Student: What is the target, and where does the binder sit on it?

Tutor: It is a PqqD family protein from Sphingomonadales, possibly one domain of it. The site joins an exposed strand to neighboring helices.

Student: The target sequence is: MTIESECTIRKSENFVETVVDEELVLMHIVDGRFYALKDTGRHAWKLLDEHARFGDLVEAVCGDYDVSEKTCREELGRLFDDLRERTLVSIDC

The starting binder, a nanobody numbered sequentially along its chain, is: EVQLVESGGGLVQTGDSLRLSCAASGSLPSDYSMAWFRQAPGKQRELVARVDNDWLLEYADFAKVRFTISRDTAKQTVYLQMSSLRPEDTAVYYCAVYIRGLYYWGQGTQVTVSS

How should I read the results?

Tutor: All structures and outcomes here are computed, not measured, so real binding may differ. Each variant is built on and compared with the baseline, the best design so far.

Student: Binder Ser30 in CDR1 grazes target Arg78, and Tyr59 in CDR2 pairs backbones with target Phe34. Should I prioritize S30N with Y59H?

Tutor: No, predicted binding falls sharply. No reliable pose emerges, and the two replacements cannot be judged separately.

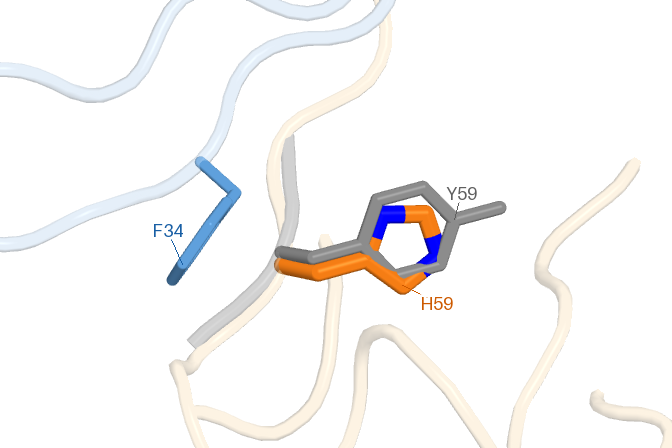
Y59H beside target Phe34, with the old side chain gray, the new one orange and target residues blue. Each close-up shows one of several predicted models, with close polar atoms joined by dashes; the description keeps to bonds found in a majority of the models.

Student: Binder Asp52 in CDR2 has a backbone hydrogen bond to target Arg78 and a salt bridge to Arg86, but sits near Asp82. Can D52P out-bind the baseline?

Tutor: Yes, it is predicted to, and it becomes the baseline. Pro52 keeps the backbone bond and packs against target Asp82 and Arg86. Binder Asn53 gains a hydrogen bond to Asp82, and Leu57 packs on target Ala36. Removing the repulsion between aspartates probably outweighs the lost salt bridge.

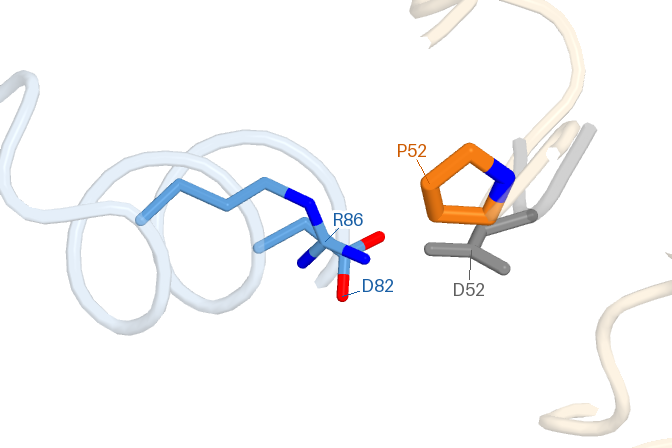
D52P with target Asp82 and Arg86.

Student: Binder Ser30 now has a backbone bond to target Arg78. Glu58 in CDR2 packs on target Arg33 and Tyr35 and forms salt bridges with Arg33 and Arg86. Is the effect of S30G with E58K positive, negative or null?

Tutor: Strongly negative in the prediction, with no dependable pose. Lysine between two arginines would turn attraction into repulsion, though the glycine may contribute.

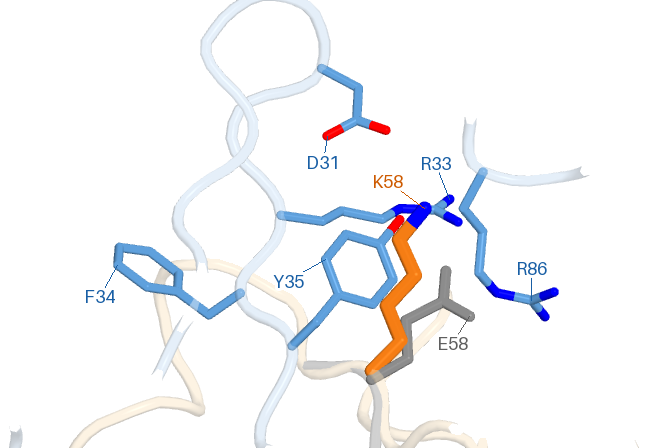
E58K laid onto the earlier pose, with target Arg33, Tyr35 and Arg86.

Student: Binder Asp54 in CDR2 only brushes target Lys38. Say whether D54S raises binding.

Tutor: It doesn't; predicted binding drops steeply. Ser54 packs on target Arg78 and Asp82 and hydrogen-bonds to the latter. However, binder Trp55 loses its backbone bond with target Lys38, Asn53 its bond to Asp82, and Pro52 its contact with Arg86. The rearrangement seems to cost more than serine gains.

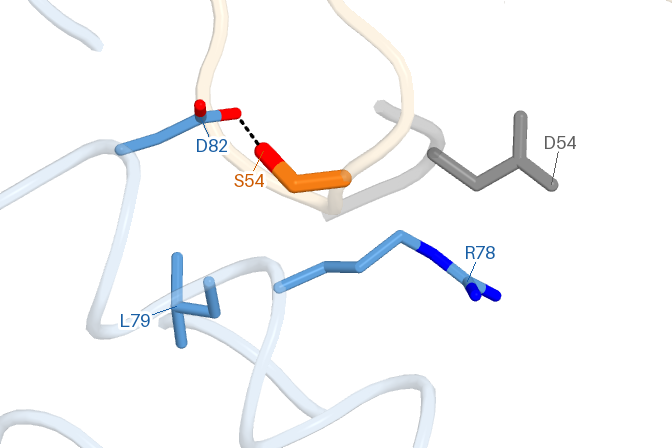
D54S with target Arg78, Leu79 and Asp82, the old binder laid onto the new pose.

Student: Binder Tyr59 pairs backbones with target Phe34. Would Y59W hurt the grip?

Tutor: Yes, it is expected to weaken it greatly. Trp59 keeps the pairing and adds packing on target Phe34, Tyr35 and Ala36, so the contacts do not explain the loss.

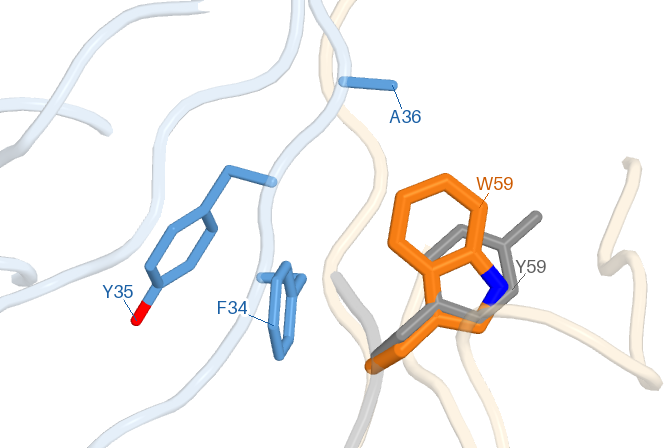
Y59W with target Phe34, Tyr35 and Ala36.

Student: Binder Ser30 bonds to target Arg78 through its backbone, and Leu56 in CDR2 packs on target Tyr35, Leu37 and Leu83. Should I prioritize S30T with L56P?

Tutor: No, modelled binding falls a long way, and the pose is uncertain. Proline would shorten the hydrophobic reach and could distort the backbone beside the strand pairing, but this variant does not isolate it.

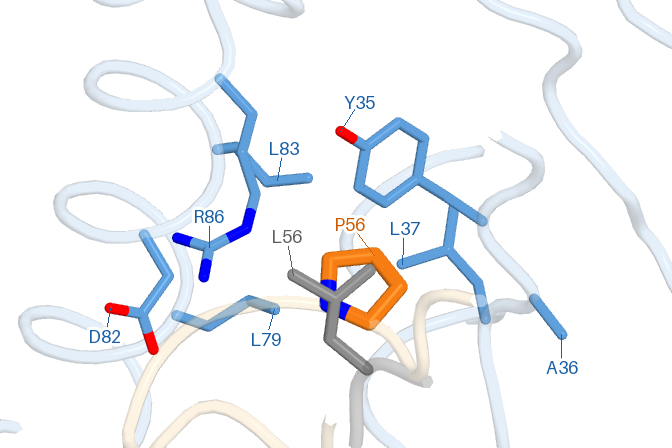
L56P laid onto the earlier pose, with target Tyr35, Leu37 and Leu83.

Student: Binder Leu57 in CDR2 pairs backbones with target Ala36 and packs on Ala36 and Lys38, while Tyr59 pairs with target Phe34. Can L57A with Y59K beat the baseline?

Tutor: No, it is predicted to fall far short, without a credible pose. Both positions lie along the paired strand, and either replacement might unsettle it.

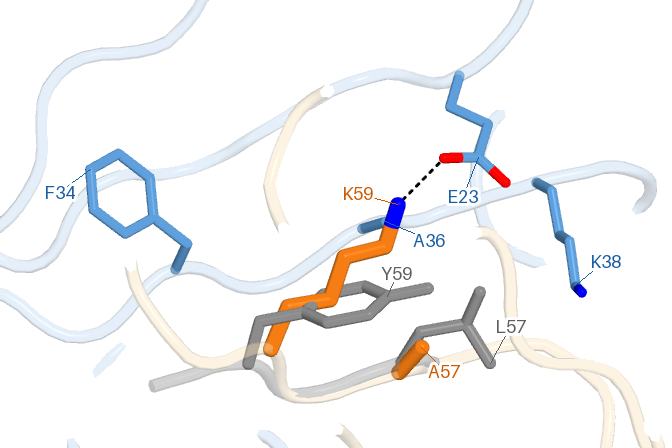
L57A and Y59K with target Glu23, Phe34, Ala36 and Lys38.

Student: Binder Asn53 in CDR2 packs on target Arg78 and hydrogen-bonds to Asp82. What is the effect of N53D together with Y59L, at the position paired with target Phe34?

Tutor: Heavily negative, by prediction, and no pose can be trusted. Aspartate cannot donate asparagine's hydrogen bond and would likely repel Asp82, although losing the tyrosine could be enough by itself.

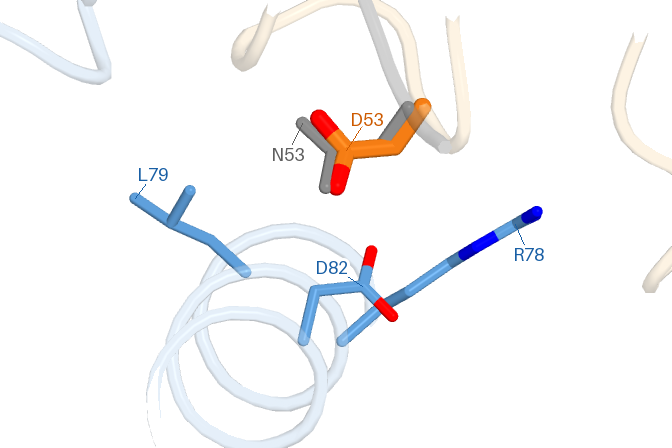
N53D with target Arg78, Leu79 and Asp82.

Student: Binder Leu56 rests against target Tyr35, Leu37 and Leu83. Say whether L56W raises binding.

Tutor: It doesn't; computed binding is much lower. Trp56 still touches Tyr35 and Leu37, but trades Leu83 for target Leu79, Asp82 and Arg86, hydrogen-bonding to Asp82. Binder Pro52 loses its packing on Asp82 and Arg86, and Asn53 its bond to Asp82. The large ring probably fits poorly and displaces its neighbors.

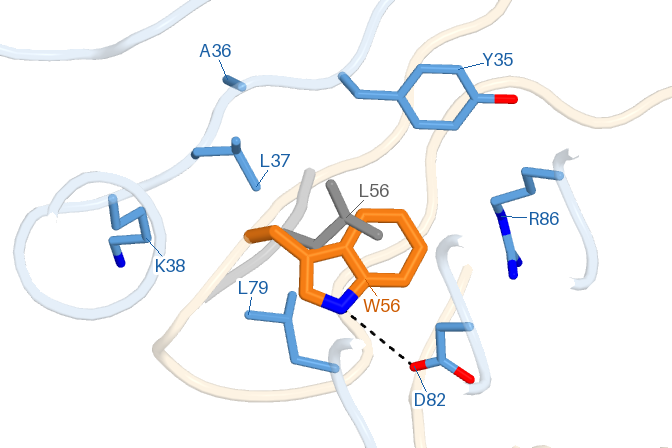
L56W with target Tyr35, Leu37, Leu79, Asp82 and Arg86.

Student: Binder Tyr32 in CDR1 and Pro52 both have backbone bonds to target Arg78, and Pro52 packs on Asp82 and Arg86. Would Y32H with P52F hurt the grip?

Tutor: No, it is predicted to improve it, and both replacements enter the baseline. The backbone bonds persist, and Phe52 packs on the same two residues. Binder Leu56 gains target Leu79 and Glu58 hydrogen-bonds to target Tyr35, while Asn53 loses its bond to Asp82. A broad, uncharged ring may suit the helix surface, but neither replacement can take sole credit.

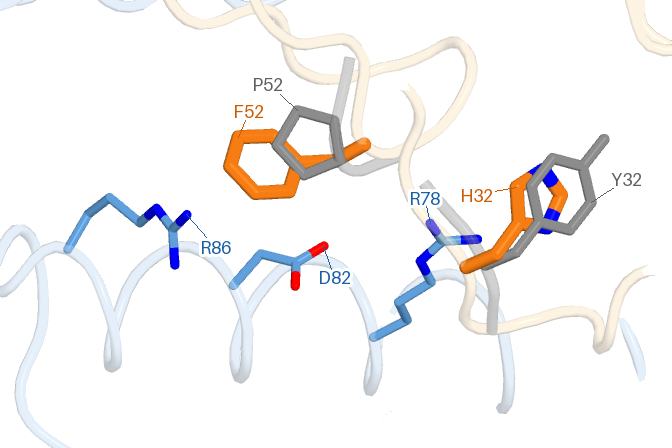
P52F and Y32H with target Arg78, Asp82 and Arg86.

Student: Binder Leu56 now touches target Tyr35, Leu37, Leu79 and Leu83. Should I prioritize L56W on this baseline?

Tutor: No, predicted binding collapses, this time with no convincing pose. Tryptophan looks too bulky for this hydrophobic patch in either background.

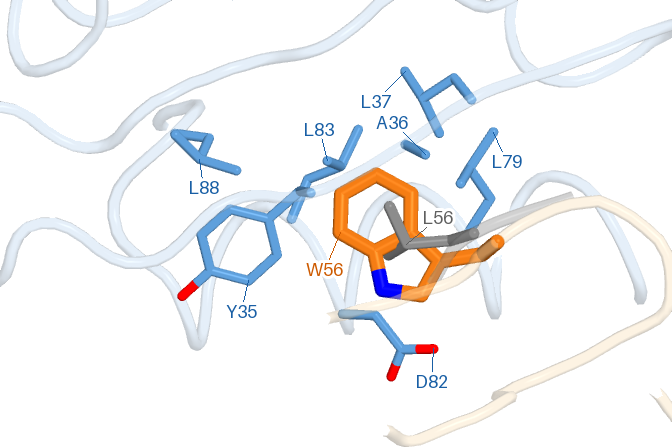
L56W with target Tyr35, Leu37, Leu79 and Leu83.

Student: Binder Asp54 still just brushes target Lys38. Can D54S out-bind the present baseline?

Tutor: No, the prediction is roughly a tie, so Asp54 stays. Ser54 also only skims Lys38. The earlier penalty apparently depends on the surrounding residues, and the charge here seems dispensable.

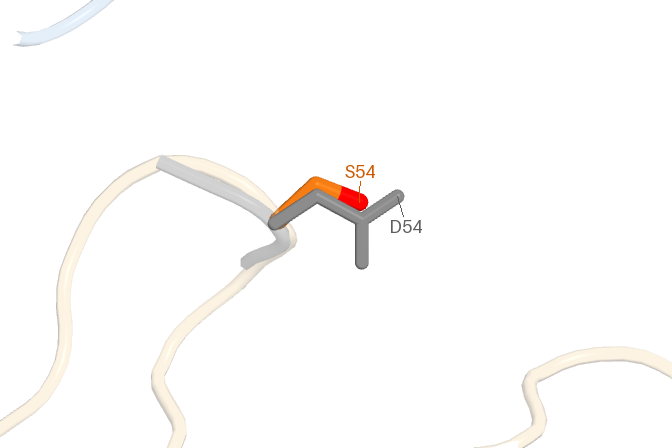
D54S, with no target residue close enough to draw.

Student: Binder Ser30 has its backbone bond to target Arg78. Is S30T alone positive, negative or null?

Tutor: Essentially null in the prediction, so Ser30 stays. Threonine keeps the bond, which needs no particular side chain. That suggests proline was the main trouble in S30T with L56P, though the baseline differs.

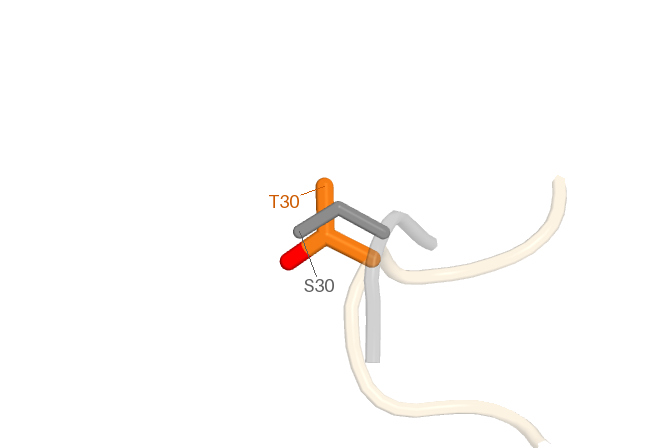
S30T, with no target residue near enough to show.

Student: Binder Tyr59 still pairs with target Phe34. Say whether Y59I raises binding.

Tutor: It doesn't; expected binding is far lower. Ile59 retains the pairing, so again the contacts offer no explanation. Tyrosine may support the binder's own conformation in a way that neither isoleucine nor tryptophan can.

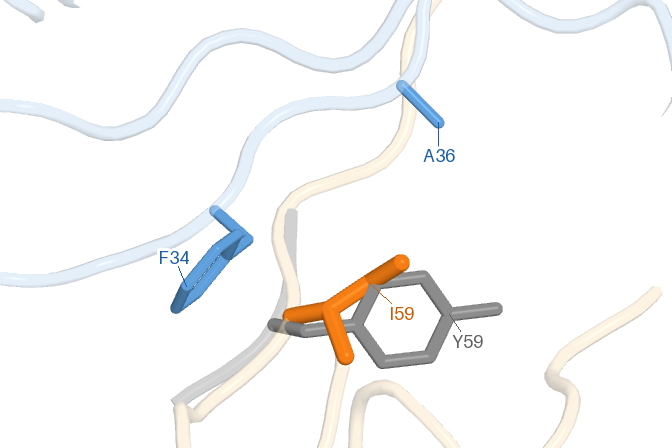
Y59I with target Phe34 and Ala36.

Student: Take the same two binder backbone contacts, Ser30 to target Arg78 and Tyr59 to target Phe34. Would S30T with Y59S hurt the grip?

Tutor: Yes, it is predicted to weaken it severely, leaving no reliable pose. Since S30T alone is neutral on this baseline, Y59S is the likely cause.

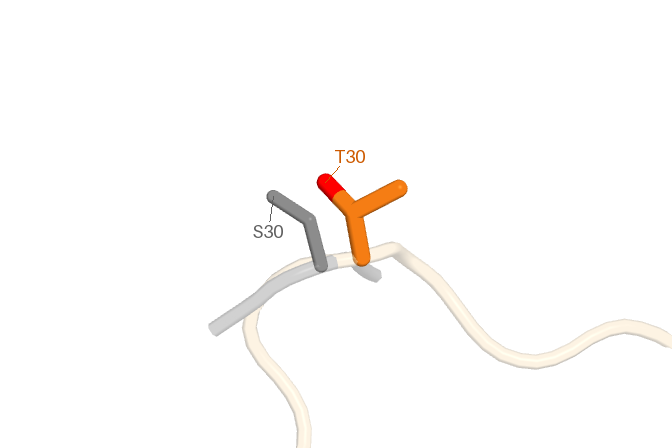
S30T laid onto the earlier pose, with no target residue close enough to draw.

Student: Binder Asp54 grazes target Lys38, and Leu57 pairs with target Ala36 while packing on Ala36 and Lys38. Should I prioritize D54E with L57Y?

Tutor: There is no particular reason to; predicted binding is about unchanged, and the baseline stands. Glu54 remains peripheral. Tyr57 gives up the packing on Ala36 but keeps the backbone pairing and the Lys38 contact, which may be what matters.

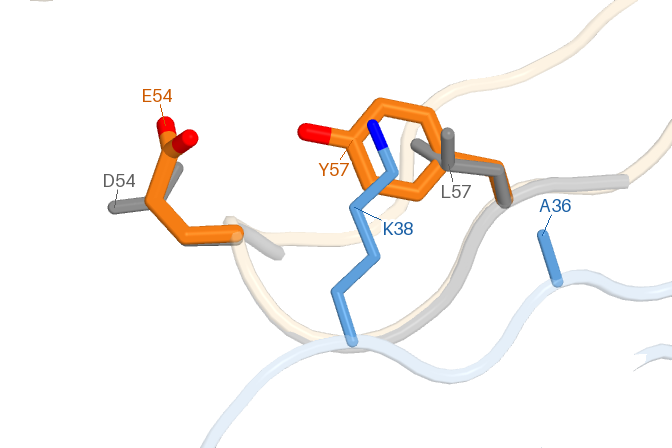
L57Y and D54E with target Ala36 and Lys38.

Student: Binder Ser33 in CDR1 lightly touches target Arg78, and Leu57 has those contacts with target Ala36 and Lys38. Can S33A with L57G beat the baseline?

Tutor: No, it falls well short in the prediction. Ala33 makes no steady contact. Gly57 keeps the pairing but loses all its packing, and binder Trp55 loses target Leu76. Glycine's flexibility and missing side chain are plausible causes, though S33A may share the blame.

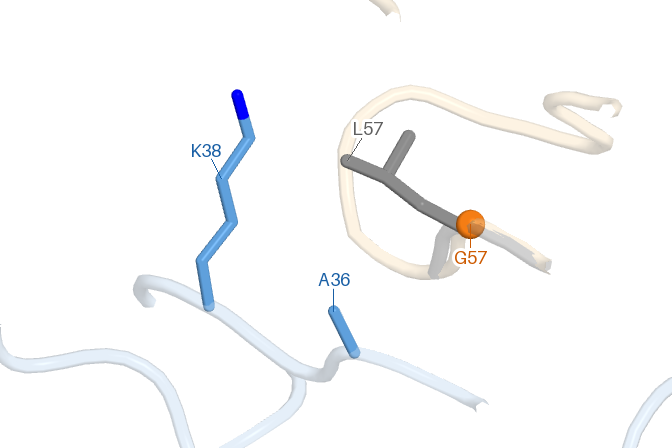
L57G with target Ala36 and Lys38.

Student: Binder Leu56 sits among target Tyr35, Leu37, Leu79 and Leu83. Is L56F positive, negative or null?

Tutor: Negative by prediction, though milder than tryptophan. Phe56 keeps those contacts and adds target Asp82, Arg86 and Leu88. Yet binder His32 loses its backbone bond to target Arg78, and Trp55 loses target Leu76. The extra bulk probably nudges the binder out of place.

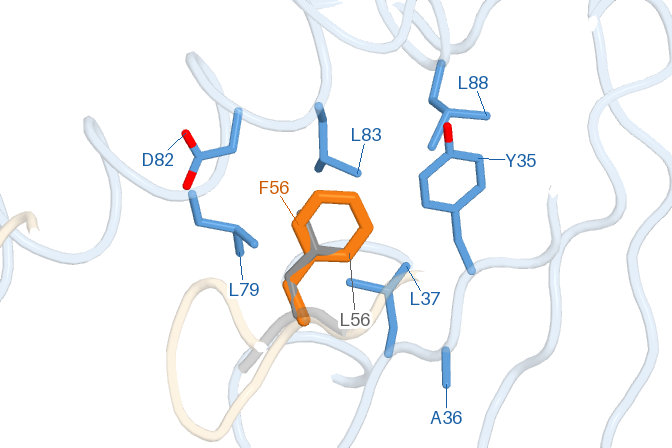
L56F with target Tyr35, Leu37, Leu79, Asp82, Leu83 and Leu88.

Student: Binder Trp55 in CDR2 pairs backbones with target Lys38 and packs on Thr40, Gly41, Glu75, Leu76 and Leu79. Say whether W55G raises binding.

Tutor: It doesn't; predicted binding plunges, and no dependable pose remains. Glycine removes a ring that spans two helices and probably anchors the loop.

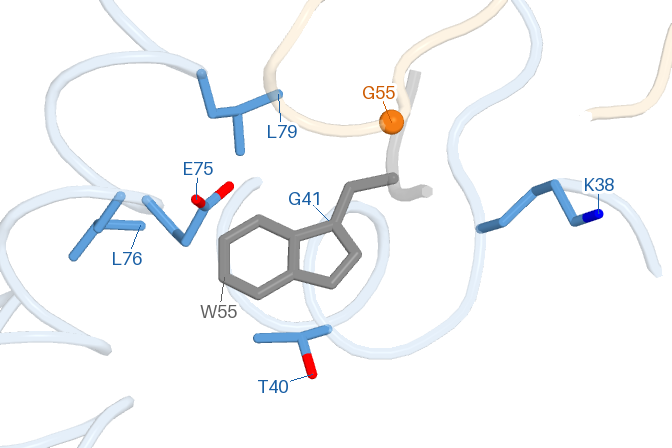
W55G laid onto the earlier pose, with target Lys38, Thr40, Gly41, Glu75, Leu76 and Leu79.

Student: Which design comes out best overall?

Tutor: The one carrying Y32H and D52F, the latter reached through proline. It is predicted to bind far better than the start, with a confidently modelled interface.

Its sequence is: EVQLVESGGGLVQTGDSLRLSCAASGSLPSDHSMAWFRQAPGKQRELVARVFNDWLLEYADFAKVRFTISRDTAKQTVYLQMSSLRPEDTAVYYCAVYIRGLYYWGQGTQVTVSS

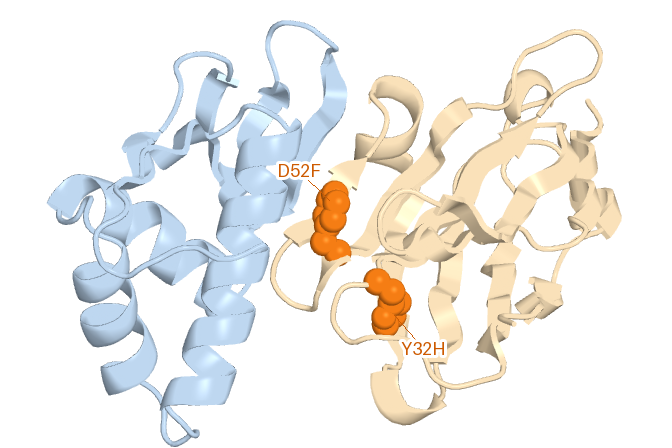
The final complex, with the target pale blue, the binder pale orange and side chains that differ from the start as orange spheres.

Student: So what does this target want from a binder?

Tutor: The predictions favor an interface carried by CDR2, with binder Trp55, Leu57 and Tyr59 pairing backbones with target Lys38, Ala36 and Phe34. They favor tryptophan at 55 to bridge the helices, and leucine at 56 for the patch of target Tyr35, Leu37, Leu79 and Leu83. Position 57 appears to want a substantial side chain, leucine or tyrosine, and 59 does best as tyrosine, for reasons the contacts leave open.

Against target Asp82 and Arg86, they favor an uncharged residue at binder position 52, best as phenylalanine alongside His32. Binder Glu58 complements target Arg33 and Arg86, while the backbones at 30, 32 and 52 hold target Arg78. Positions 30 and 54 tolerate modest changes in the final background.

The predictions argue against aromatic bulk at 56, glycine at 55, replacing Tyr59, and negative charge beside target Asp82. On evidence from paired replacements only, they also disfavor proline at 56, very small residues at 57 and positive charge at 58.